Q: What are the target and the starting design, and how do they fit together?

A: The target is hydrogenase maturation factor HypA from a Dehalococcoidales bacterium, and the binder is an 81-residue miniprotein. All structures and binding effects here are computed, and none has been measured.

Target: MHELSITQNILDITVKQAEQAEATKVSKVHLVIGEMSGIVGECVDFYFHIIGKNTIAAEAELTITNIPTLLKCNSCGREYKAEENSWTCPDCQVKNFEIVAGRELYVESIEVE

Starting binder: MKKILYIFENLSKDSNSIRRMIKRALRILESLVRSGRFSESTKNLYEFLKENADKLSDDKLRDKFMKFLEKFGDEYYRRAQ

Computed backbone of the complex, before any changes:
Amino acid sequence: MHELSITQNILDITVKQAEQAEATKVSKVHLVIGEMSGIVGECVDFYFHIIGKNTIAAEAELTITNIPTLLKCNSCGREYKAEENSWTCPDCQVKNFEIVAGRELYVESIEVE
Amino acid sequence: MKKILYIFENLSKDSNSIRRMIKRALRILESLVRSGRFSESTKNLYEFLKENADKLSDDKLRDKFMKFLEKFGDEYYRRAQ
């Protein structure tokens, strides 16, 4: 279960950082998740509260920033947002690109007490 | 008595994601570093990262950012005593 494994890592990071700061409770976890990460934020939220129920993060609110897919044309260098129906370069009309954003997956910050 | 712990811990294998995370972190922390009570070495490292993020290799950028984040945390949260 890809989301479960990732969620376990997120929980481990959260608890470790909160304990190092000598906090007693985690109130928020701020996640950044890209469209191309393969991770569904709702699944992470669901698993987090199951696996975290006996931890100082048991009552934490998950806040998720979603990152859209950003492409760069290998022909002309134009950066452009991937559209649902077309990933071709708006300037060149070629489909020759690299993905430069949208694969993000990280813990940005936590809020503790 | 709530406080924010800035983490920036990457779970992606994608190098562009790491670089984008670091650039976002430098933007988020800008006002804190510039207005806060940070050592000159921490401020200088921040400015070096900001000026050179696009010029450094992925490994060098990550290593310098991790050093910066450690120094930032030590000074910002005042846990040295």
């Amino acid at each position: 279960m890809h989301e479960l494994s990732i969620t376990q890592n997120i929980l481990d990071i959260t608890v470790k950082q909160a304990e190092q700061a000598e906090a007693t409770k985690v109130s928020k976890v701020h996640l950044v998740i890209g469209e191309m990460s393969g991770i569904v934020g709702e699944c992470v939220d669901f698993y987090f509260h199951i696996i975290g129920k006996n931890t100082i993060a048991a009552e934490a609110e998950l806040t998720i920033t979603n990152i859209p897919t950003l492409l760069k044309c290998n022909s002309c260098g134009r950066e452009y947002k991937a559209e649902e129906n077309s990933w071709t370069c708006p300037d060149c009309q070629v489909k020759n690109f690299e993905i430069v954003a949208g694969r993000e997956l990280y813990v940005e910050s936590i809020e503790v007490e | 008595m709530k406080k924010i712990l800035y983490i920036f811990e990457n779970l992606s294998k994608d190098s562009n994601s790491i670089r984008r995370m670091i650039k976002r972190a430098l933007r988020i922390l800008e006002s804190l570093v510039r207005s806060g009570r940070f050592s000159e070495s921490t401020k200088n490292l921040y400015e070096f990262l900001k000026e050179n993020a696009d010029k450094l290799s992925d490994d060098k950028l990550r290593d310098k950012f991790m050093k910066f984040l450690e120094k930032f945390g030590d000074e910002y949260y005042r846990r040295a005593q």

The binder's opening stretch pairs, backbone to backbone, with the target strand running from Leu105 to Val112. Binder Leu5, Ile7, Glu9 and Leu11 reach a neighbouring target helix. The binder's first helix lies over the same strand and the loop before it, where binder Arg20 and Arg24 form salt bridges with target Glu104 and Glu108.

Q: What happens when the binder takes K3M, F8K and R24N?

A: This variant is predicted to be very harmful. Met3 and Lys8 keep their backbone hydrogen bonds, but Asn24 gives up the salt bridge to target Glu108 and meets target Gln8 and Ile51 instead. The pose shifts, and binder Ser12 loses its bonds to target Arg103 and Leu105. Losing the charge pair may contribute, though the edits cannot be separated.

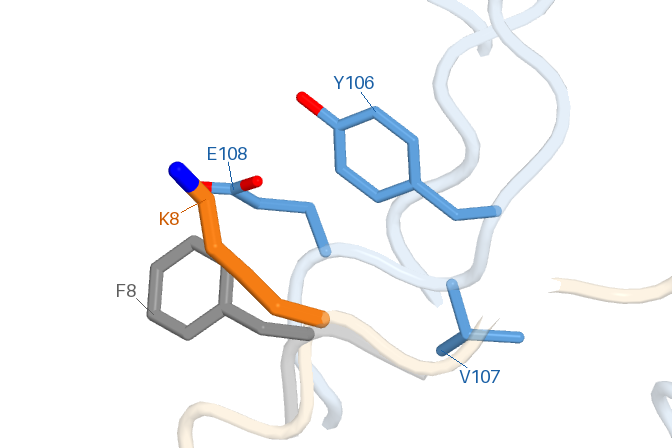
F8K is shown beside target Tyr106, Val107 and Glu108, with the old side chain gray, the new one orange and the target's residues blue. Throughout, dashed lines are the polar contacts of just the one model drawn; only those that persist from model to model count as bonds in the text.

Q: How about I7K, N10Y and L11Y?

A: They are predicted to be severely harmful, leaving no reliable placement for the binder. Originally, Ile7 sits against target Val107 and Ile110, Leu11 meets target Ile10 and Leu105, and Asn10 only grazes the surface. Putting a charged lysine among those greasy side chains is a plausible cause.

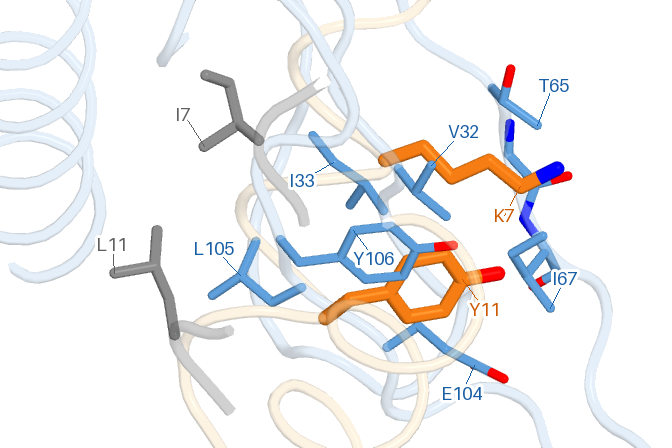
I7K and L11Y are overlaid on the earlier design's pose, near target Ile67, Leu105 and Tyr106.

Q: And K3L with I28V?

A: The pair is predicted to be highly harmful, and the docking becomes uncertain. Lys3 had rested on target Val112, and Ile28 on target Glu108. Valine's shorter reach might matter, but those contacts do not explain so large a loss.

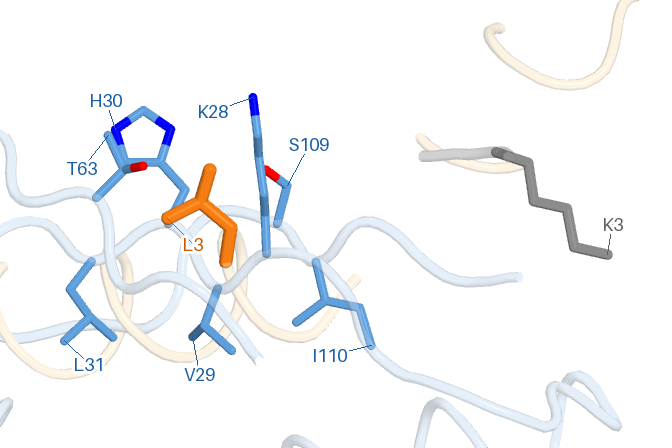
K3L is superimposed on the earlier design's pose, near target His30, Ser109 and Ile110.

Q: What do F8S and R20F do?

A: These too are predicted to be very harmful, with no dependable pose. Phe8 had covered target Glu108, while Arg20 touched target Ala101 and paired with Glu104. Serine offers little packing surface and phenylalanine cannot form a salt bridge, so either could be responsible.

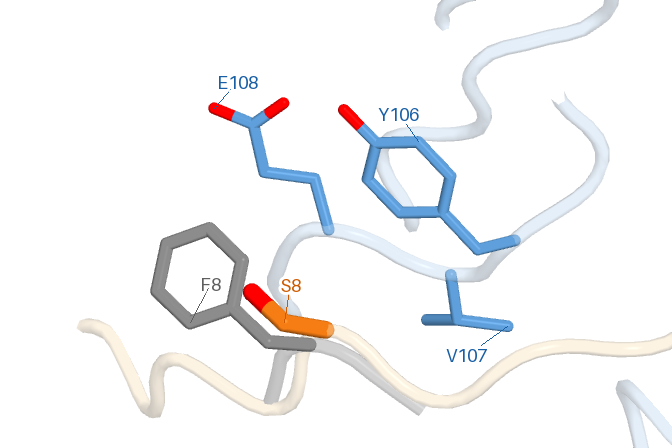
F8S appears with target Tyr106, Val107 and Glu108.

Q: What about K2R, S17W and R24N?

A: The combination is predicted to be harmful. Arg2 gains a salt bridge to target Glu113, but Asn24 trades the one with Glu108 for a hydrogen bond to target Tyr106. Trp17 spreads over target Ile99 to Arg103, giving up serine's hydrogen bonds, and binder Asp14 loses its salt bridge to Arg103. The large ring may crowd this loop.

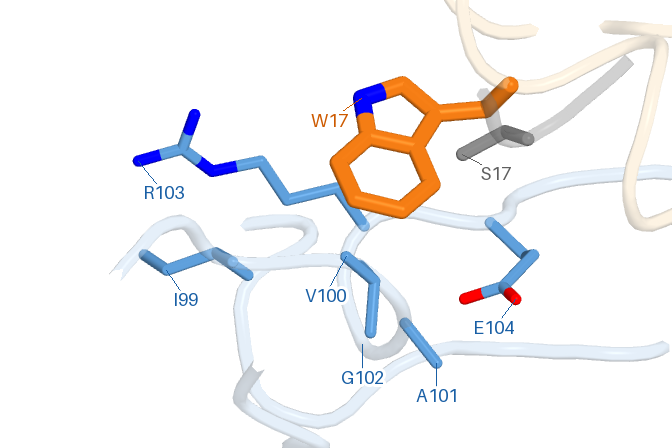
S17W is shown by target Ile99, Val100, Ala101 and Arg103.

Q: How do L5V and L11W fare?

A: They are predicted to be harmless, with no clear gain. Val5 keeps target Ile110 but no longer reaches Ala21 or Val112. Trp11 retains leucine's partners and adds target Ile6, Asn9, Tyr106 and Val107. That site evidently has room for a ring, and the gains may offset the losses.

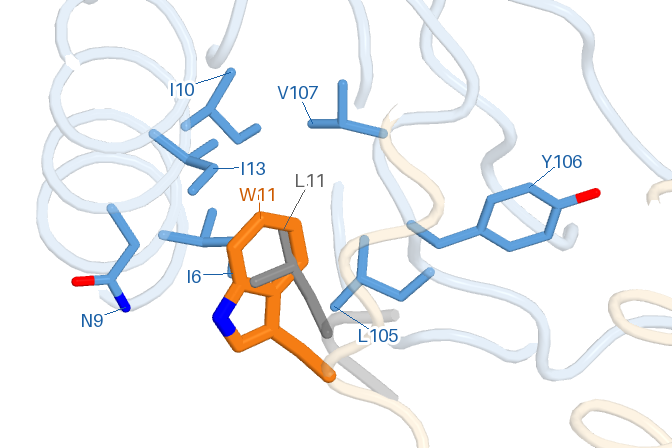
L11W is drawn with target Ile6, Asn9, Ile10 and Leu105 to Val107.

Q: What comes of L5S, M21F and R24L?

A: This set is predicted to be strongly harmful, and no convincing pose emerges. Serine puts a small polar group where Leu5 met target Ala21, Ile110 and Val112. Phenylalanine stiffens the side chain that lay on target Tyr106, and leucine cannot pair with target Glu108. Any of these could contribute.

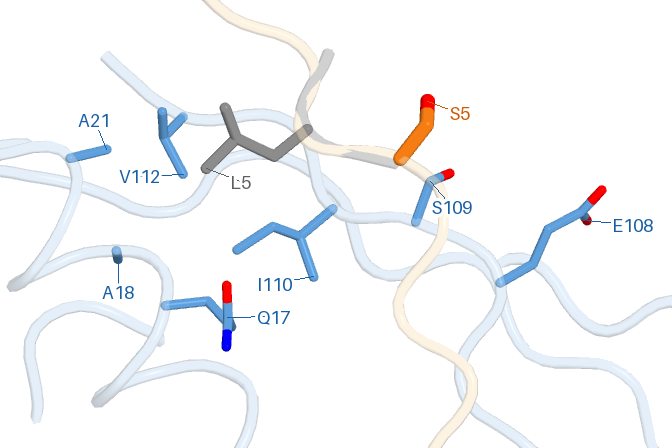
L5S is shown near target Ala21, Ile110 and Val112.

Q: And E9Q, N10Q and R24K?

A: Though chemically conservative, they are predicted to be very harmful, leaving the binder's position unresolved. Glu9 had touched target Ile13, and Asn10 made little contact. Lysine keeps the charge of Arg24 but may not reproduce its geometry against target Glu108. The old contacts offer no firmer explanation.

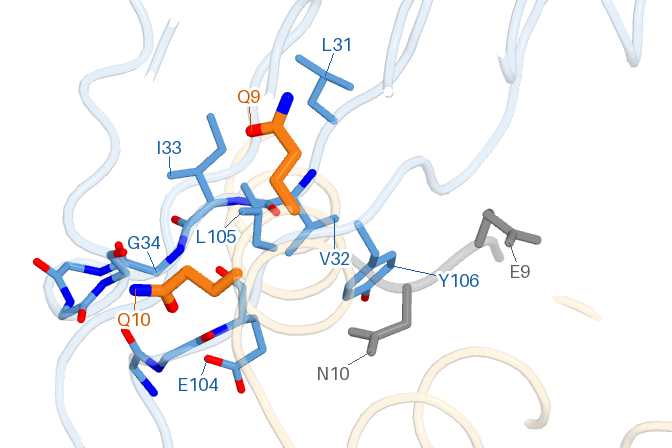
E9Q and N10Q are laid onto the earlier design's pose, near target Arg103, Glu104, Leu105 and Tyr106.

Q: What do K3R and S17A bring?

A: They are predicted to be helpful, and this becomes the best design so far. Arg3 keeps its hold on target Val112 and adds a hydrogen bond to the backbone of target Ala21. Ala17 loses serine's hydrogen bonds but nestles against target Arg103 and Glu104. The added bond or the compact fit could account for the gain.

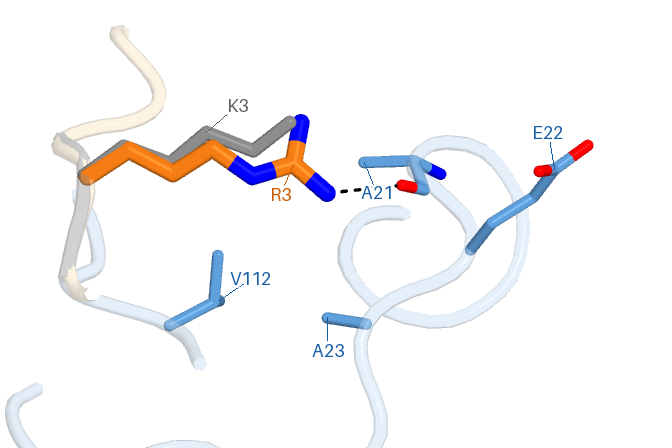
K3R is shown with target Ala21, Glu22, Ala23 and Val112.

Q: On that design, what about I7V, E9A and Y77I?

A: The trio is predicted to be helpful and is carried forward into the best design so far. Val7 keeps most of isoleucine's contacts, including target Val107 and Ile110. Ala9 still touches target Ile13, without bringing a charge to that nonpolar residue. Ile77, in the binder's third helix, reaches target Ala21, where tyrosine had no lasting contact. Binder Phe8 and Asn16 also gain target Tyr106 and Val100, respectively. A closer hydrophobic fit seems likely, though no single edit can take the credit.

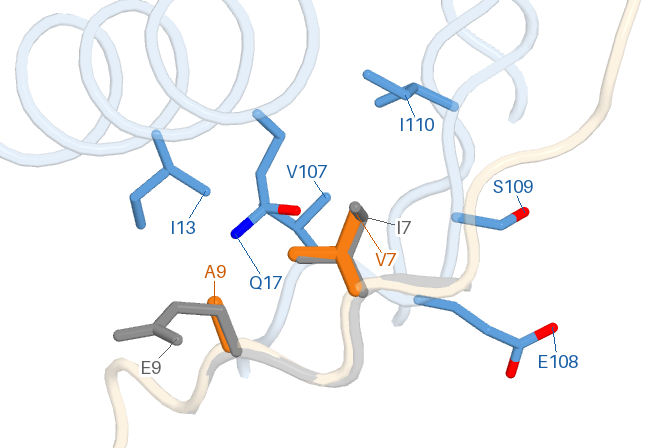
I7V and E9A appear with target Ile13, Gln17, Val107 and Ile110.

Q: What is the effect of M1N and D74K?

A: They are predicted to be harmless, and the best design so far stands. Either residue at position 1 only brushes target Val112 and Glu113, and position 74 makes no persistent contact, which probably explains the indifference.

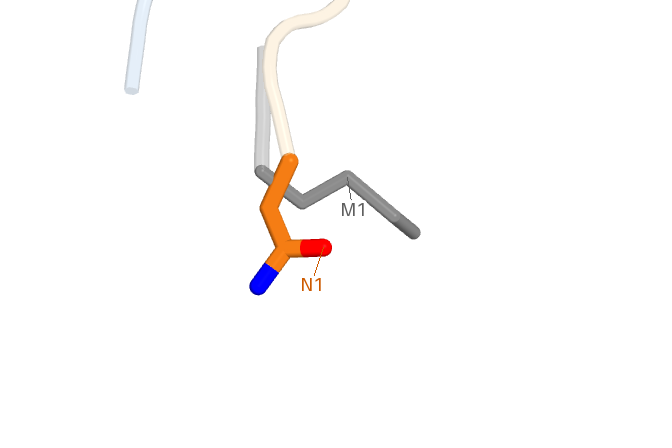
M1N is shown with no target residue near enough to draw.

Q: What if L49I joins M1N and D74K?

A: Now the variant is predicted to be harmful. None of the three engages the target firmly, yet binder Ile77 loses target Ala21 and binder Ser12 loses its bond to target Leu105. Since the other two edits were tolerated together, this points to L49I. A beta-branched side chain in the second helix may disturb the binder's own packing.

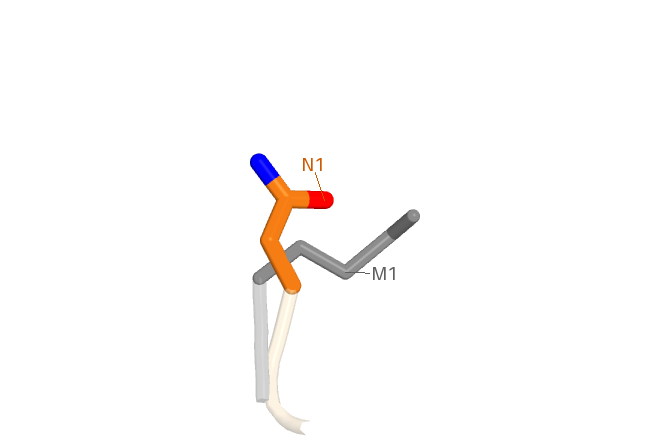
M1N is pictured, with no target residue close enough to include.

Q: How do Y6P and L69M turn out?

A: Both together are predicted to be harmless, without improving on the best design so far. Position 6 only skims target Glu108 and Ser109, and position 69 has no steady partner, although binder Asn16 loses target Ile99 and Val100. Proline lacks a backbone NH, but Tyr6 donates no hydrogen bond to the target, which may be why it can be replaced.

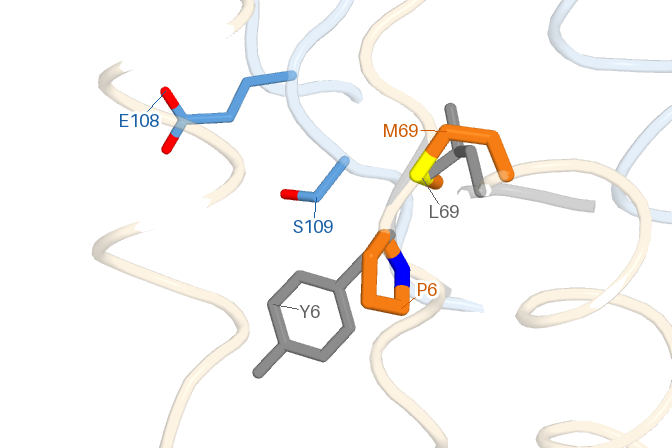
Y6P and L69M are shown, with target Glu108 and Ser109.

Q: And Y6P with N16V and G73S?

A: This variant is also predicted to be harmless. Val16 stays against target Val100 but drops asparagine's hydrogen bond to the backbone of Ile99. Pro6 remains peripheral and Ser73 makes no stable contact, while binder Ile77 picks up target Gln20.

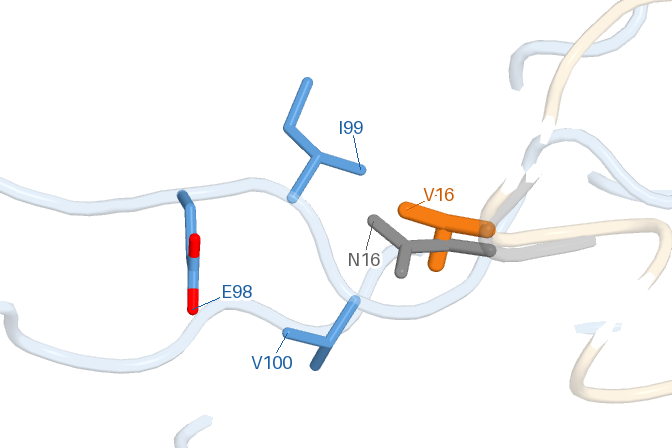
N16V is shown beside target Glu98, Ile99 and Val100.

Q: What about just Y6P and N16V?

A: The pair is predicted to be harmless, so G73S seems to matter little. Val16 again touches target Val100 without bonding to Ile99, suggesting that this bond is dispensable. Neither version is kept.

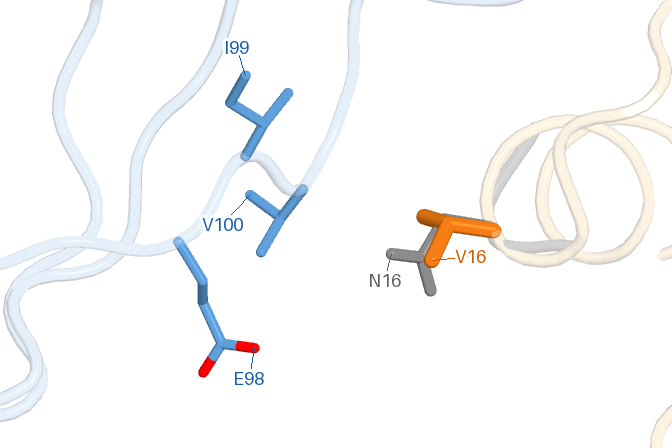
N16V appears with target Glu98, Ile99 and Val100.

Q: What happens with N16V, I28V and F38S?

A: Together they are predicted to be very harmful. Val16 behaves as before, but Val28 falls short of target Glu108, and binder Ile77 loses target Ala21. Position 38 has no steady target contact, though removing its ring might loosen the binder's fold. Suspicion falls on I28V, F38S or both.

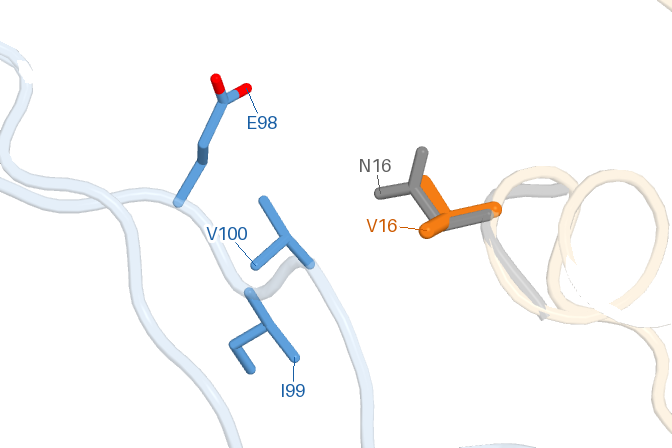
N16V is drawn next to target Glu98, Ile99 and Val100.

Q: Which design is best overall?

A: The one carrying K3R, I7V, E9A, S17A and Y77I. It is predicted to bind far better than the start, with a confidently modelled interface.

Final binder: MKRILYVFANLSKDSNAIRRMIKRALRILESLVRSGRFSESTKNLYEFLKENADKLSDDKLRDKFMKFLEKFGDEYIRRAQ

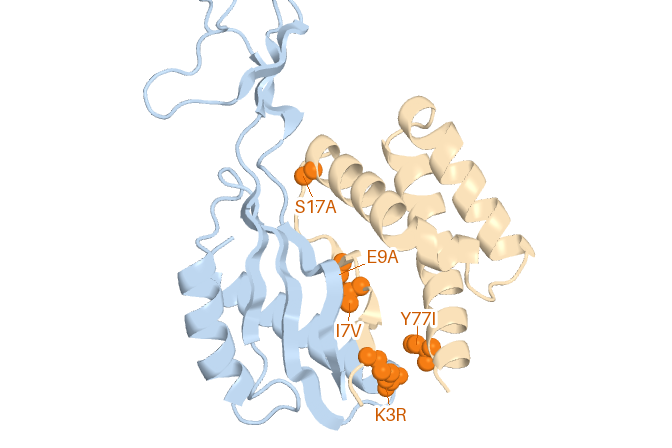
The whole final complex has the target in pale blue, the binder in pale orange and the side chains that differ from the start as orange spheres.

Q: What does this target want from a binder?

A: The predictions favor backbone pairing along target Leu105 to Val112, carried by binder positions 3, 5, 7, 8, 9, 11 and 12. Facing the target's helix and strand, they favor nonpolar side chains: Leu5, a compact Val7 and Ala9, Leu11 or perhaps something larger, and Ile77. Binder Arg3 bonds to the end of that helix, Phe8 and Met21 cover target Tyr106, and a small Ala17 fits the target loop. Binder Asp14, Arg20 and Arg24 supply opposite charges for target Arg103, Glu104 and Glu108.

The predictions argue against polar side chains at binder positions 5, 7 and 8, bulk at 17, replacing Arg20 or Arg24, and shortening Ile28, although all these came with other edits. Binder positions 1, 6, 16, 69, 73 and 74 look tolerant, but Leu49 and possibly Phe38 are best left alone, even though neither has a steady contact with the target.